The starting design was an antibody Fv whose heavy and light variable domains sat against archaeal translation initiation factor 6, or possibly a single domain of that protein.

Target sequence: MANDSAALVHPGLSSRACETVSETLGVNVQKGTIGGLKTVGMAGVATNKGLLVHPRVSEEEIALLEELFELPVDVGTVNLGSPLVGSGVLANSHGYFAGRDTTGPELGRIEDALGFLV

Starting design: VH: QVQLQESGPGLVKPSETLSLTCTVSGGSISSSSIAWGWIRQPPGKGLEWIGSILPNGSTIYNPSLKSRVTISVDTSKNQFSLKMNSMTAADTAVYYCARTGVLYTGGRRRRRLHVFDYWGQGTLVTVSS VL: QSALTQPPSVSGAPGQRVAISCTGSSANIGAGYDVHWYQQLPRTAPKLLIYGNSDRASGVPDRFSGSQSGTSASLVITGLQPEDEADYFCQSYDRSLSAKVFGTGTKVTVL

Computed backbone of the complex, before any changes:
């Protein structure tokens, strides 16, 4: 899970692998979980405007995300209630795609959290 | 009331390693929403963020200093520490430890922010032969 | 080459208004990162004054106010008091540097 300033990676990565990710992407890198899930790319999505993560994200996990990314952390779902928001959303600074079962309220949350509301 | 106090040597020789400790009192370093930071100020100059640590040991460093810096936490002593390798005269500064506390903005849309809300008194570190 | 630039000094008589600018860029204030302000009295540690662009920290008098527009922020002190003589620093986050950044600092002199 990454944007232009930071990345959160699987806690099983070696320190060498974290250094390689940091050097390759040019960002700060930290290991962690979201909602207790080690597969952080499935549990959350980031843009340069905000983060959308699994609804069961813990206070410790939020604190790390906020310190690492310096952006708001919102919770939400995709595909009619799936908490695996990272598996159902592709996003960058220009736009996003969400899974076809994603509801209007879920789309509104995605757009608000990731900075696509105009 | 949370208080922070820096301790360590005030004089470091060029090329040696600076080692500072921040002791926290009036509150627990283990608070899950709190991060702990090091900031320095060269005499008569501005402030530079060095890095921060969360109670679980996760660290975030200023990329300009990352290669020389290690921050650690000892929850049993209610302390966190800074090590900075390869010190030079340019590293002469007052070194502050600080708490990054959670504050909320007012108004209809509350934003949750991490802000340096408590600072230690600072310790001068001089790098000289 | 500071990411946030402030005037080196401003001055005012007691009771006057002074304003301190914090000029950033599209990588920091212009990207939407919040601005915080710290007061540093002579030979003391910085103290949080304003956070989240405009919110006063606990115990800060309402003569201190902050604002943000575009790529810049401003701290205003009304009813200037002798005890307001200090250095003032803005602070934000810079996405391109991946770092918390502080302004160059402004010395407020009370005449």
């Amino acid at each position: 899970m990454a944007n232009d300033s930071a990345a959160l990676v699987h806690p099983g990565l070696s320190s060498r692998a974290c250094e390689t990710v940091s050097e390759t992407l040019g960002v700060n890198v930290q290991k962690g979980t979201i909602g207790g899930l080690k597969t952080v790319g499935m549990a959350g999505v980031a843009t340069n405007k905000g983060l959308l993560v699994h609804p069961r994200v813990s206070e410790e996990e939020i604190a790390l995300l906020e310190e690492l990314f310096e952006l708001p952390v919102d919770v939400g779902t995709v595909n009619l209630g799936s908490p695996l928001v990272g598996s159902g959303v592709l996003a960058n600074s220009h736009g996003y795609f969400a899974g076809r079962d994603t509801t209007g309220p879920e789309l509104g949350r995605i757009e608000d959290a990731l900075g696509f509301l105009v | 009331q949370v208080q922070l106090q820096e301790s360590g040597p005030g004089l470091v020789k060029p090329s040696e390693t600076l080692s500072l400790t921040c002791t926290v009192s009036g509150g627990s370093i283990s608070s899950s929403s709190i991060a702990w930071g090091w900031i320095r100020q060269p005499p008569g100059k501005g402030l530079e963020w060095i890095g921060s640590i969360l109670p679980n040991g996760s660290t975030i460093y200023n990329p300009s200093l990352k290669s020389r810096v290690t921050i650690s936490v000892d929850t049993s002593k209610n302390q966190f520490s800074l090590k900075m390798n390869s010190m030079t005269a340019a590293d002469t500064a007052v070194y502050y430890c600080a708490r990054t506390g959670v504050l909320y903005t007012g108004g209809r849309r509350r934003r949750r922010l991490h802000v340096f809300d408590y600072w230690g008194q600072g310790t001068l570190v001089t790098v000289s032969s | 080459q500071s990411a946030l630039t402030q005037p080196p000094s401003v001055s005012g008589a007691p009771g006057q208004r002074v304003a301190i600018s914090c000029t950033g860029s599209s990588a920091n204030i212009g990207a939407g990162y919040d601005v915080h302000w710290y007061q540093q009295l002579p030979r003391t540690a910085p103290k949080l004054l304003i956070y989240g662009n405009s919110d006063r920290a606990s115990g800060v008098p309402d003569r201190f106010s902050g604002s943000q527009s575009g790529t810049s922020a401003s701290l205003v002190i009304t009813g200037l008091q002798p005890e307001d003589e200090a250095d003032y620093f803005c602070q934000s986050y810079d996405r391109s540097l991946s770092a918390k950044v502080f302004g160059t600092g402004t010395k407020v002199t009370v005449l």

Numbering runs sequentially along each chain, with antibody residues marked heavy or light. All structures and binding outcomes here were computational predictions, and none was measured.

The heavy chain lay along an acidic target helix. Heavy CDR-H2 covered target A63, L64, E67 and L68 and reached a neighboring strand at Q30, while R112 and H114 of heavy CDR-H3 faced target E66. The light chain met the target's N-terminal loop and the end of the helix, where light K100 formed salt bridges with target E67 and E70. Each candidate was made from the best design so far, called the reference, and compared with it.

The first candidate, heavy I60K in CDR-H2, gave a large predicted loss. The isoleucine had rested against target E67 and L68. Lysine instead formed a hydrogen bond to the E67 backbone and a salt bridge with E70, while heavy H114 lost its contact with target A63 and its hydrogen bond to E67. The new charge pairing apparently could not make up for the nonpolar packing it replaced.

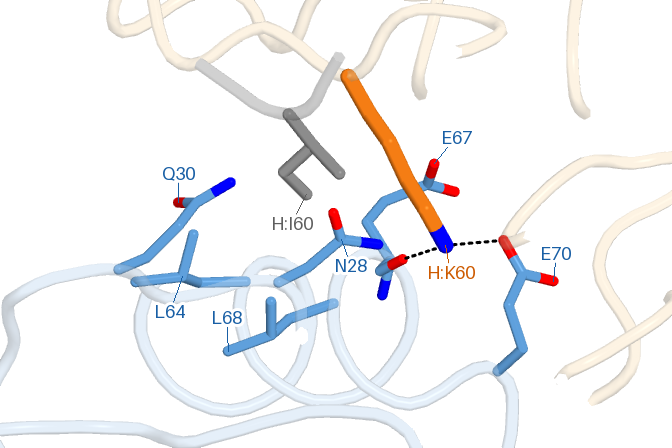
Heavy I60K is shown near target E67, L68 and E70, with the old side chain in gray, the new one in orange and target residues in blue. Only one of the repeated predictions is pictured each time, with dashes for its possible hydrogen bonds; only those that persist from model to model count as bonds in the text.

With heavy R108P in CDR-H3, predicted binding was essentially unchanged. Neither arginine nor proline made a lasting contact with the target. Even against an acidic surface, a positive charge may contribute little if it has no partner within reach.

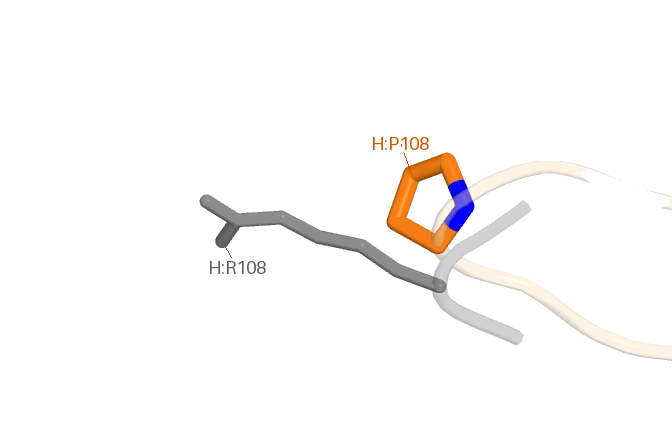
Heavy R108P is shown with no target residue close enough to be drawn.

Heavy S58G in CDR-H2 left computed binding about level. Serine had leaned against target Q30, which glycine only grazed. Heavy L54 gained contacts with target Q30 and E67 and heavy N56 reached L64, while heavy L54 left A63 and heavy I60 left E67 and L68. These shifts may have offset one another.

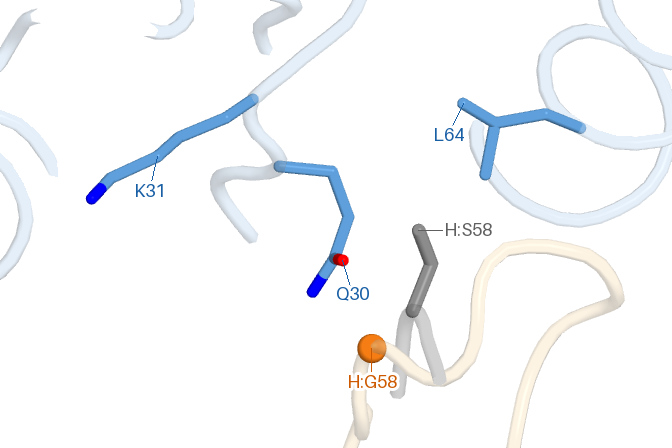
Heavy S58G is shown beside target Q30, K31 and L64.

Light Y93G in CDR-L3 was predicted to bind far worse. The tyrosine had spanned target S5 and E70, linking the N-terminal loop to the end of the helix. Glycine retained only a faint contact with E70, so removing the ring probably left a gap between the two surfaces.

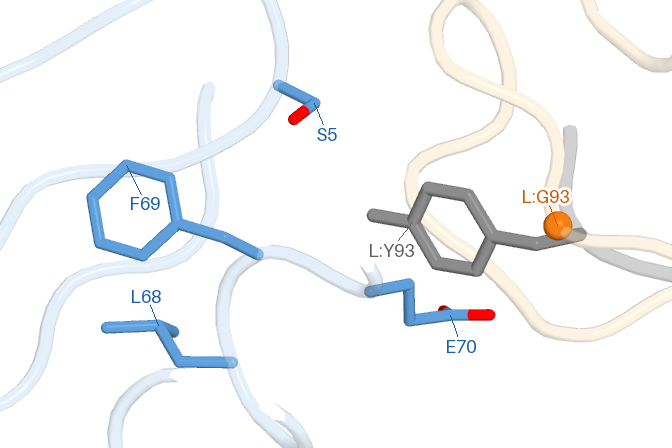
Light Y93G is shown among target S5, L68, F69 and E70.

The predicted effect of heavy S33L in CDR-H1 was roughly neutral. A hydrogen bond from serine to target E59 gave way to leucine packing against the same residue, and a few other heavy-chain contacts dropped out. That hydrogen bond therefore seemed dispensable.

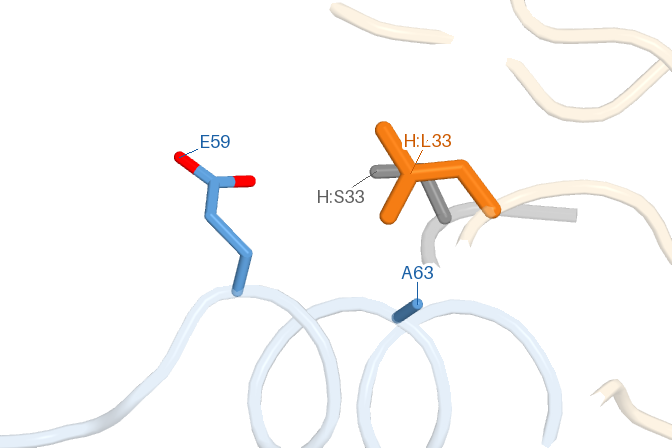
Heavy S33L is shown next to target E59 and A63.

For heavy S58D, computed binding went down sharply. Serine had touched target Q30, but the aspartate variant could not be placed reliably on the target, so its contacts were unknown. Since glycine was tolerated, the trouble plausibly came from adding a carboxylate, which is costly to shield from water near a hydrophobic residue such as target L64.

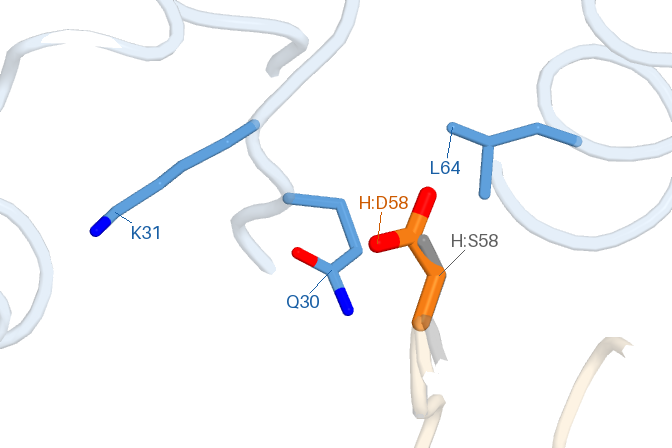
Heavy S58D is laid onto the earlier design's pose, near target Q30, K31 and L64.

Light Y93L brought a large predicted loss. The tyrosine had contacted target S5 and E70, whereas leucine yielded no trustworthy binding arrangement. Together with the glycine result, this suggested that hydrophobic bulk alone could not replace the flat ring and its hydroxyl.

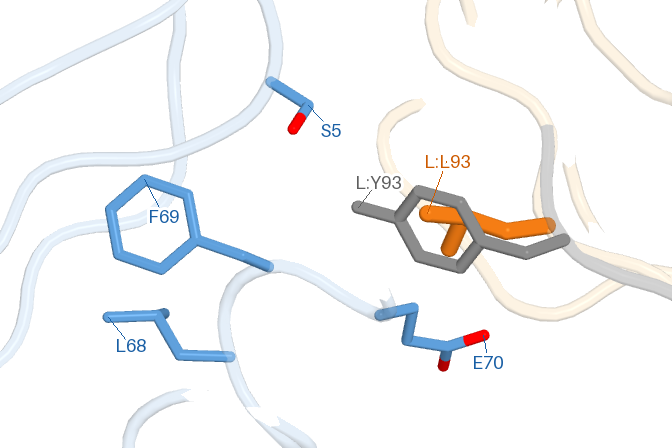
Light Y93L is shown with target S5, L68, F69 and E70.

Heavy I60V produced a predicted gain and became the reference. Valine, shorter by one carbon, kept the contacts with target E67 and L68. Around it, heavy S58 moved from target Q30 to L64, the backbone of heavy Y61 gained a hydrogen bond to target N28, and heavy S32 gained one to E59. Heavy R112 lost its salt bridge with target E59, and heavy H114 lost contact with A63. The smaller side chain may have let CDR-H2 settle more closely while preserving its nonpolar contact.

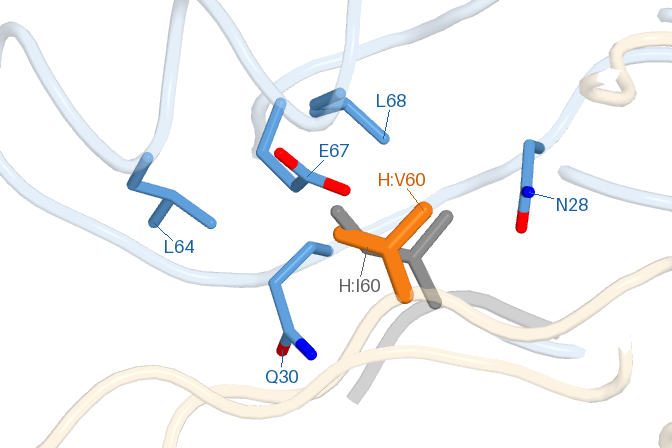
Heavy I60V is shown with target N28, Q30, L64, E67 and L68.

On this new reference, light K100V in CDR-L3 greatly reduced predicted binding. Lysine had paired with target E67 and E70, and the valine variant had no dependable modelled placement. A short, neutral side chain can neither reach nor compensate those carboxylates, which was the likely cause.

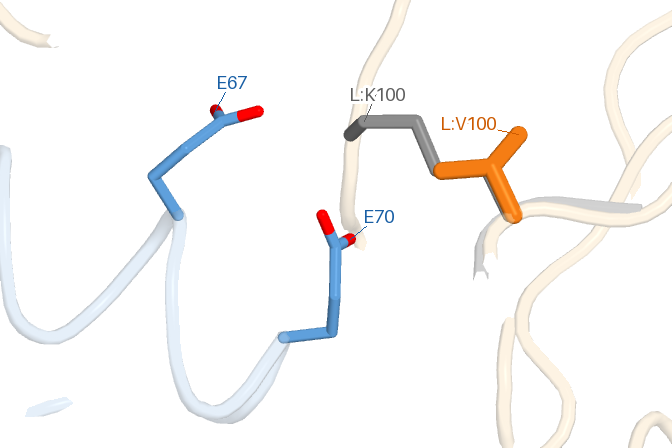
Light K100V is laid onto the earlier design's pose, beside target E67 and E70.

Heavy S58D, now combined with heavy V60, again had a strongly negative predicted effect. Serine in this reference lay against target L64, and aspartate once more left the position of the antibody uncertain. The repeated result supported the inference that this spot accommodates an acidic side chain poorly.

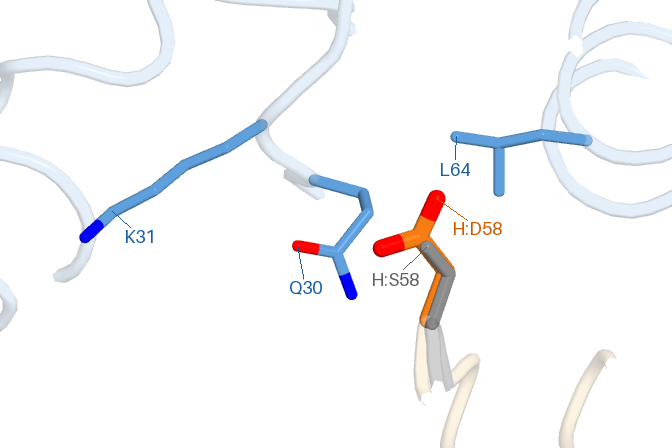
Heavy S58D is superimposed on the earlier design's pose, with target Q30, K31 and L64 drawn.

Computed binding fell steeply with heavy T59L in CDR-H2. The backbone hydrogen bond to target Q30 survived, and heavy H114 even gained contacts with target A63 and E67, so the contacts did not explain the loss. One possibility is that threonine, whose branching near the backbone favors extended conformations, helped hold this segment in shape.

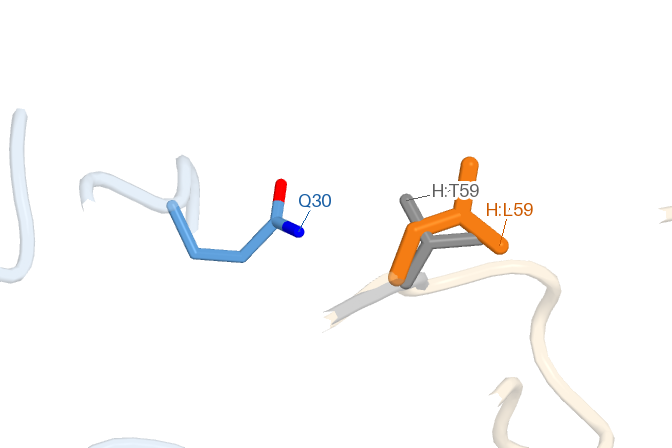
Heavy T59L is shown beside target Q30.

Heavy V60M was predicted to bind much worse. Methionine touched target E67 but lacked valine's contact with L68. The contact of heavy S58 with target L64 and the hydrogen bonds of heavy Y61 and S32 also disappeared, despite new interactions from heavy N56 and H114. The site seemed to need a compact shape as well as nonpolar character.

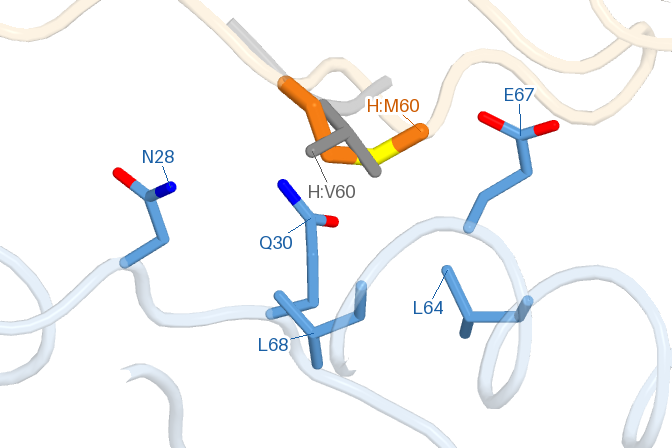
Heavy V60M is shown among target N28, Q30, L64, E67 and L68.

With heavy H114R in CDR-H3, predicted binding was improved, and this candidate became the reference, carrying heavy I60V with it. Histidine had touched target E66 and formed a hydrogen bond to it. Arginine made a salt bridge with E66 and lay along A63, E66 and E67. Light Y93 also gained a hydrogen bond to target S5, while heavy S32 lost its bond to E59. Arginine is longer than histidine and reliably charged at neutral pH, which probably suited this acidic stretch of helix.

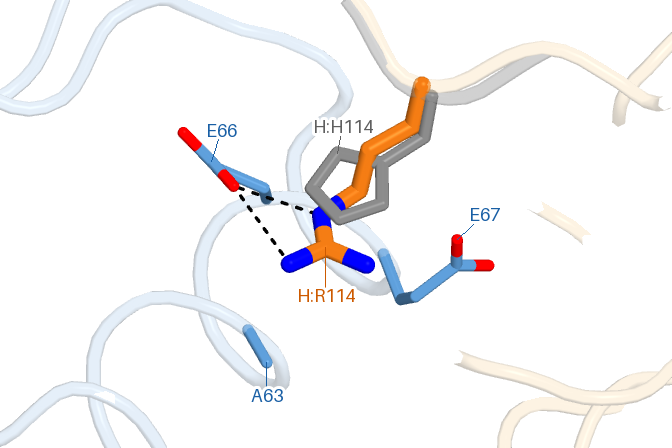
Heavy H114R is shown against target A63, E66 and E67.

A large predicted loss followed light S98D in CDR-L3. Serine had formed a hydrogen bond to the backbone of target S5. Aspartate merely touched S5, although its own backbone bonded to target N28. Light Y93 lost its hold on S5, and heavy Y61 lost its bond to N28. A negative charge near target D4 may have disturbed this small polar network.

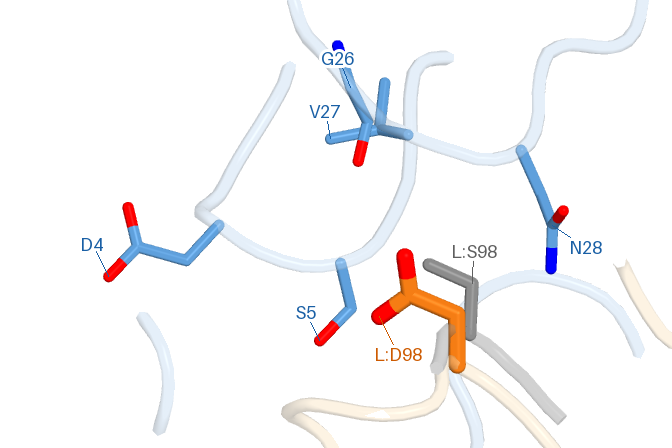
Light S98D is shown near target D4, S5, G26, V27 and N28.

Heavy Y61T in CDR-H2 made no appreciable difference to computed binding. Both residues bonded to target N28 through their backbone, so the contact did not require the ring. As heavy T59L showed, however, a backbone contact does not guarantee that a side chain can be freely exchanged.

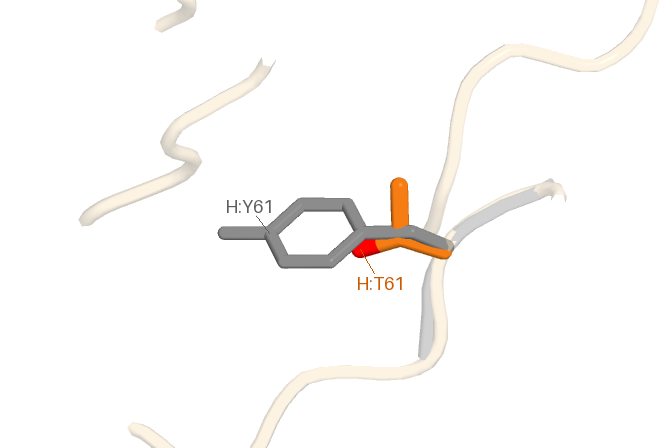
Heavy Y61T is shown without target residues, as none lies close enough to be drawn.

For heavy V60K, the predicted effect was negative. Lysine traded valine's packing for hydrogen bonds to the backbone of target E67 and L68 and a salt bridge with E70. Heavy S58 left target L64, and the hydrogen bonds from heavy Y61 to N28 and light Y93 to S5 were lost. As with methionine, a long side chain here seemed to unsettle the surrounding fit.

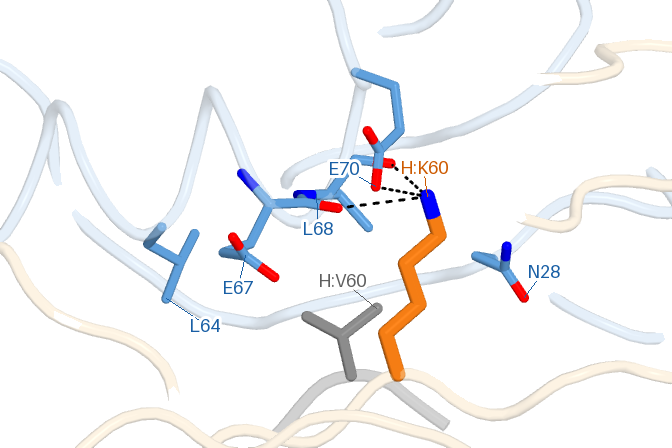
Heavy V60K is shown with target N28, L64, E67, L68 and E70.

Light Y93Q lowered computed binding. Glutamine still touched target E70 but lacked tyrosine's packing and hydrogen bond at S5. Heavy Y61 lost its bond to target N28, while light S98 gained one there and heavy S32 and S33 gained contacts with E59. Like glycine and leucine, glutamine appeared unable to reproduce the ring's reach between loop and helix.

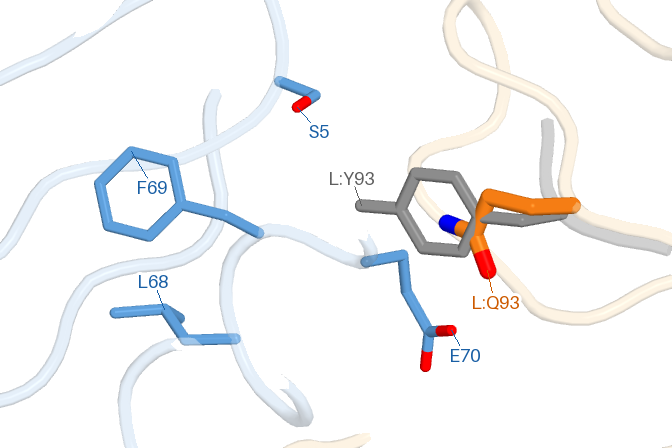
Light Y93Q is shown beside target S5, L68, F69 and E70.

The best design overall carried heavy I60V/H114R. It was predicted to bind far better than the starting design, and its interface was modelled with confidence.

Final design: VH: QVQLQESGPGLVKPSETLSLTCTVSGGSISSSSIAWGWIRQPPGKGLEWIGSILPNGSTVYNPSLKSRVTISVDTSKNQFSLKMNSMTAADTAVYYCARTGVLYTGGRRRRRLRVFDYWGQGTLVTVSS VL: QSALTQPPSVSGAPGQRVAISCTGSSANIGAGYDVHWYQQLPRTAPKLLIYGNSDRASGVPDRFSGSQSGTSASLVITGLQPEDEADYFCQSYDRSLSAKVFGTGTKVTVL

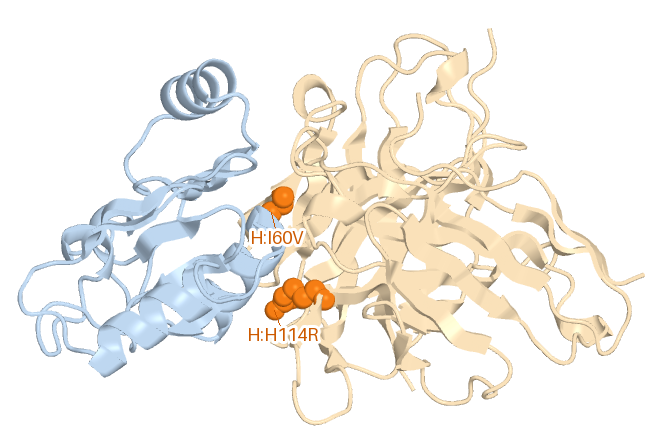
The whole final complex is shown with the target in pale blue, the binder in pale orange and the side chains that differ from the start as orange spheres.

For this target, the predictions favored positive side chains placed directly against the glutamates in and just beyond the helix: arginine at heavy 114 for target E66 and lysine at light 100 for E67 and E70. Heavy R112 also paired with target E59 and E66, although it was never varied. Beside target L68, they favored a small, branched, nonpolar residue at heavy 60, with valine ahead of isoleucine. They also favored tyrosine at light 93 to span target S5 and E70, serine at light 98, threonine at heavy 59, and a small uncharged residue at heavy 58.

Heavy 33, 61 and 108 each tolerated the substitution tried. The changes to avoid, by these predictions, were aspartate at heavy 58 or light 98, leucine at heavy 59, removal of the light 93 ring or the light 100 charge, and long side chains at heavy 60, even when they offered a new salt bridge.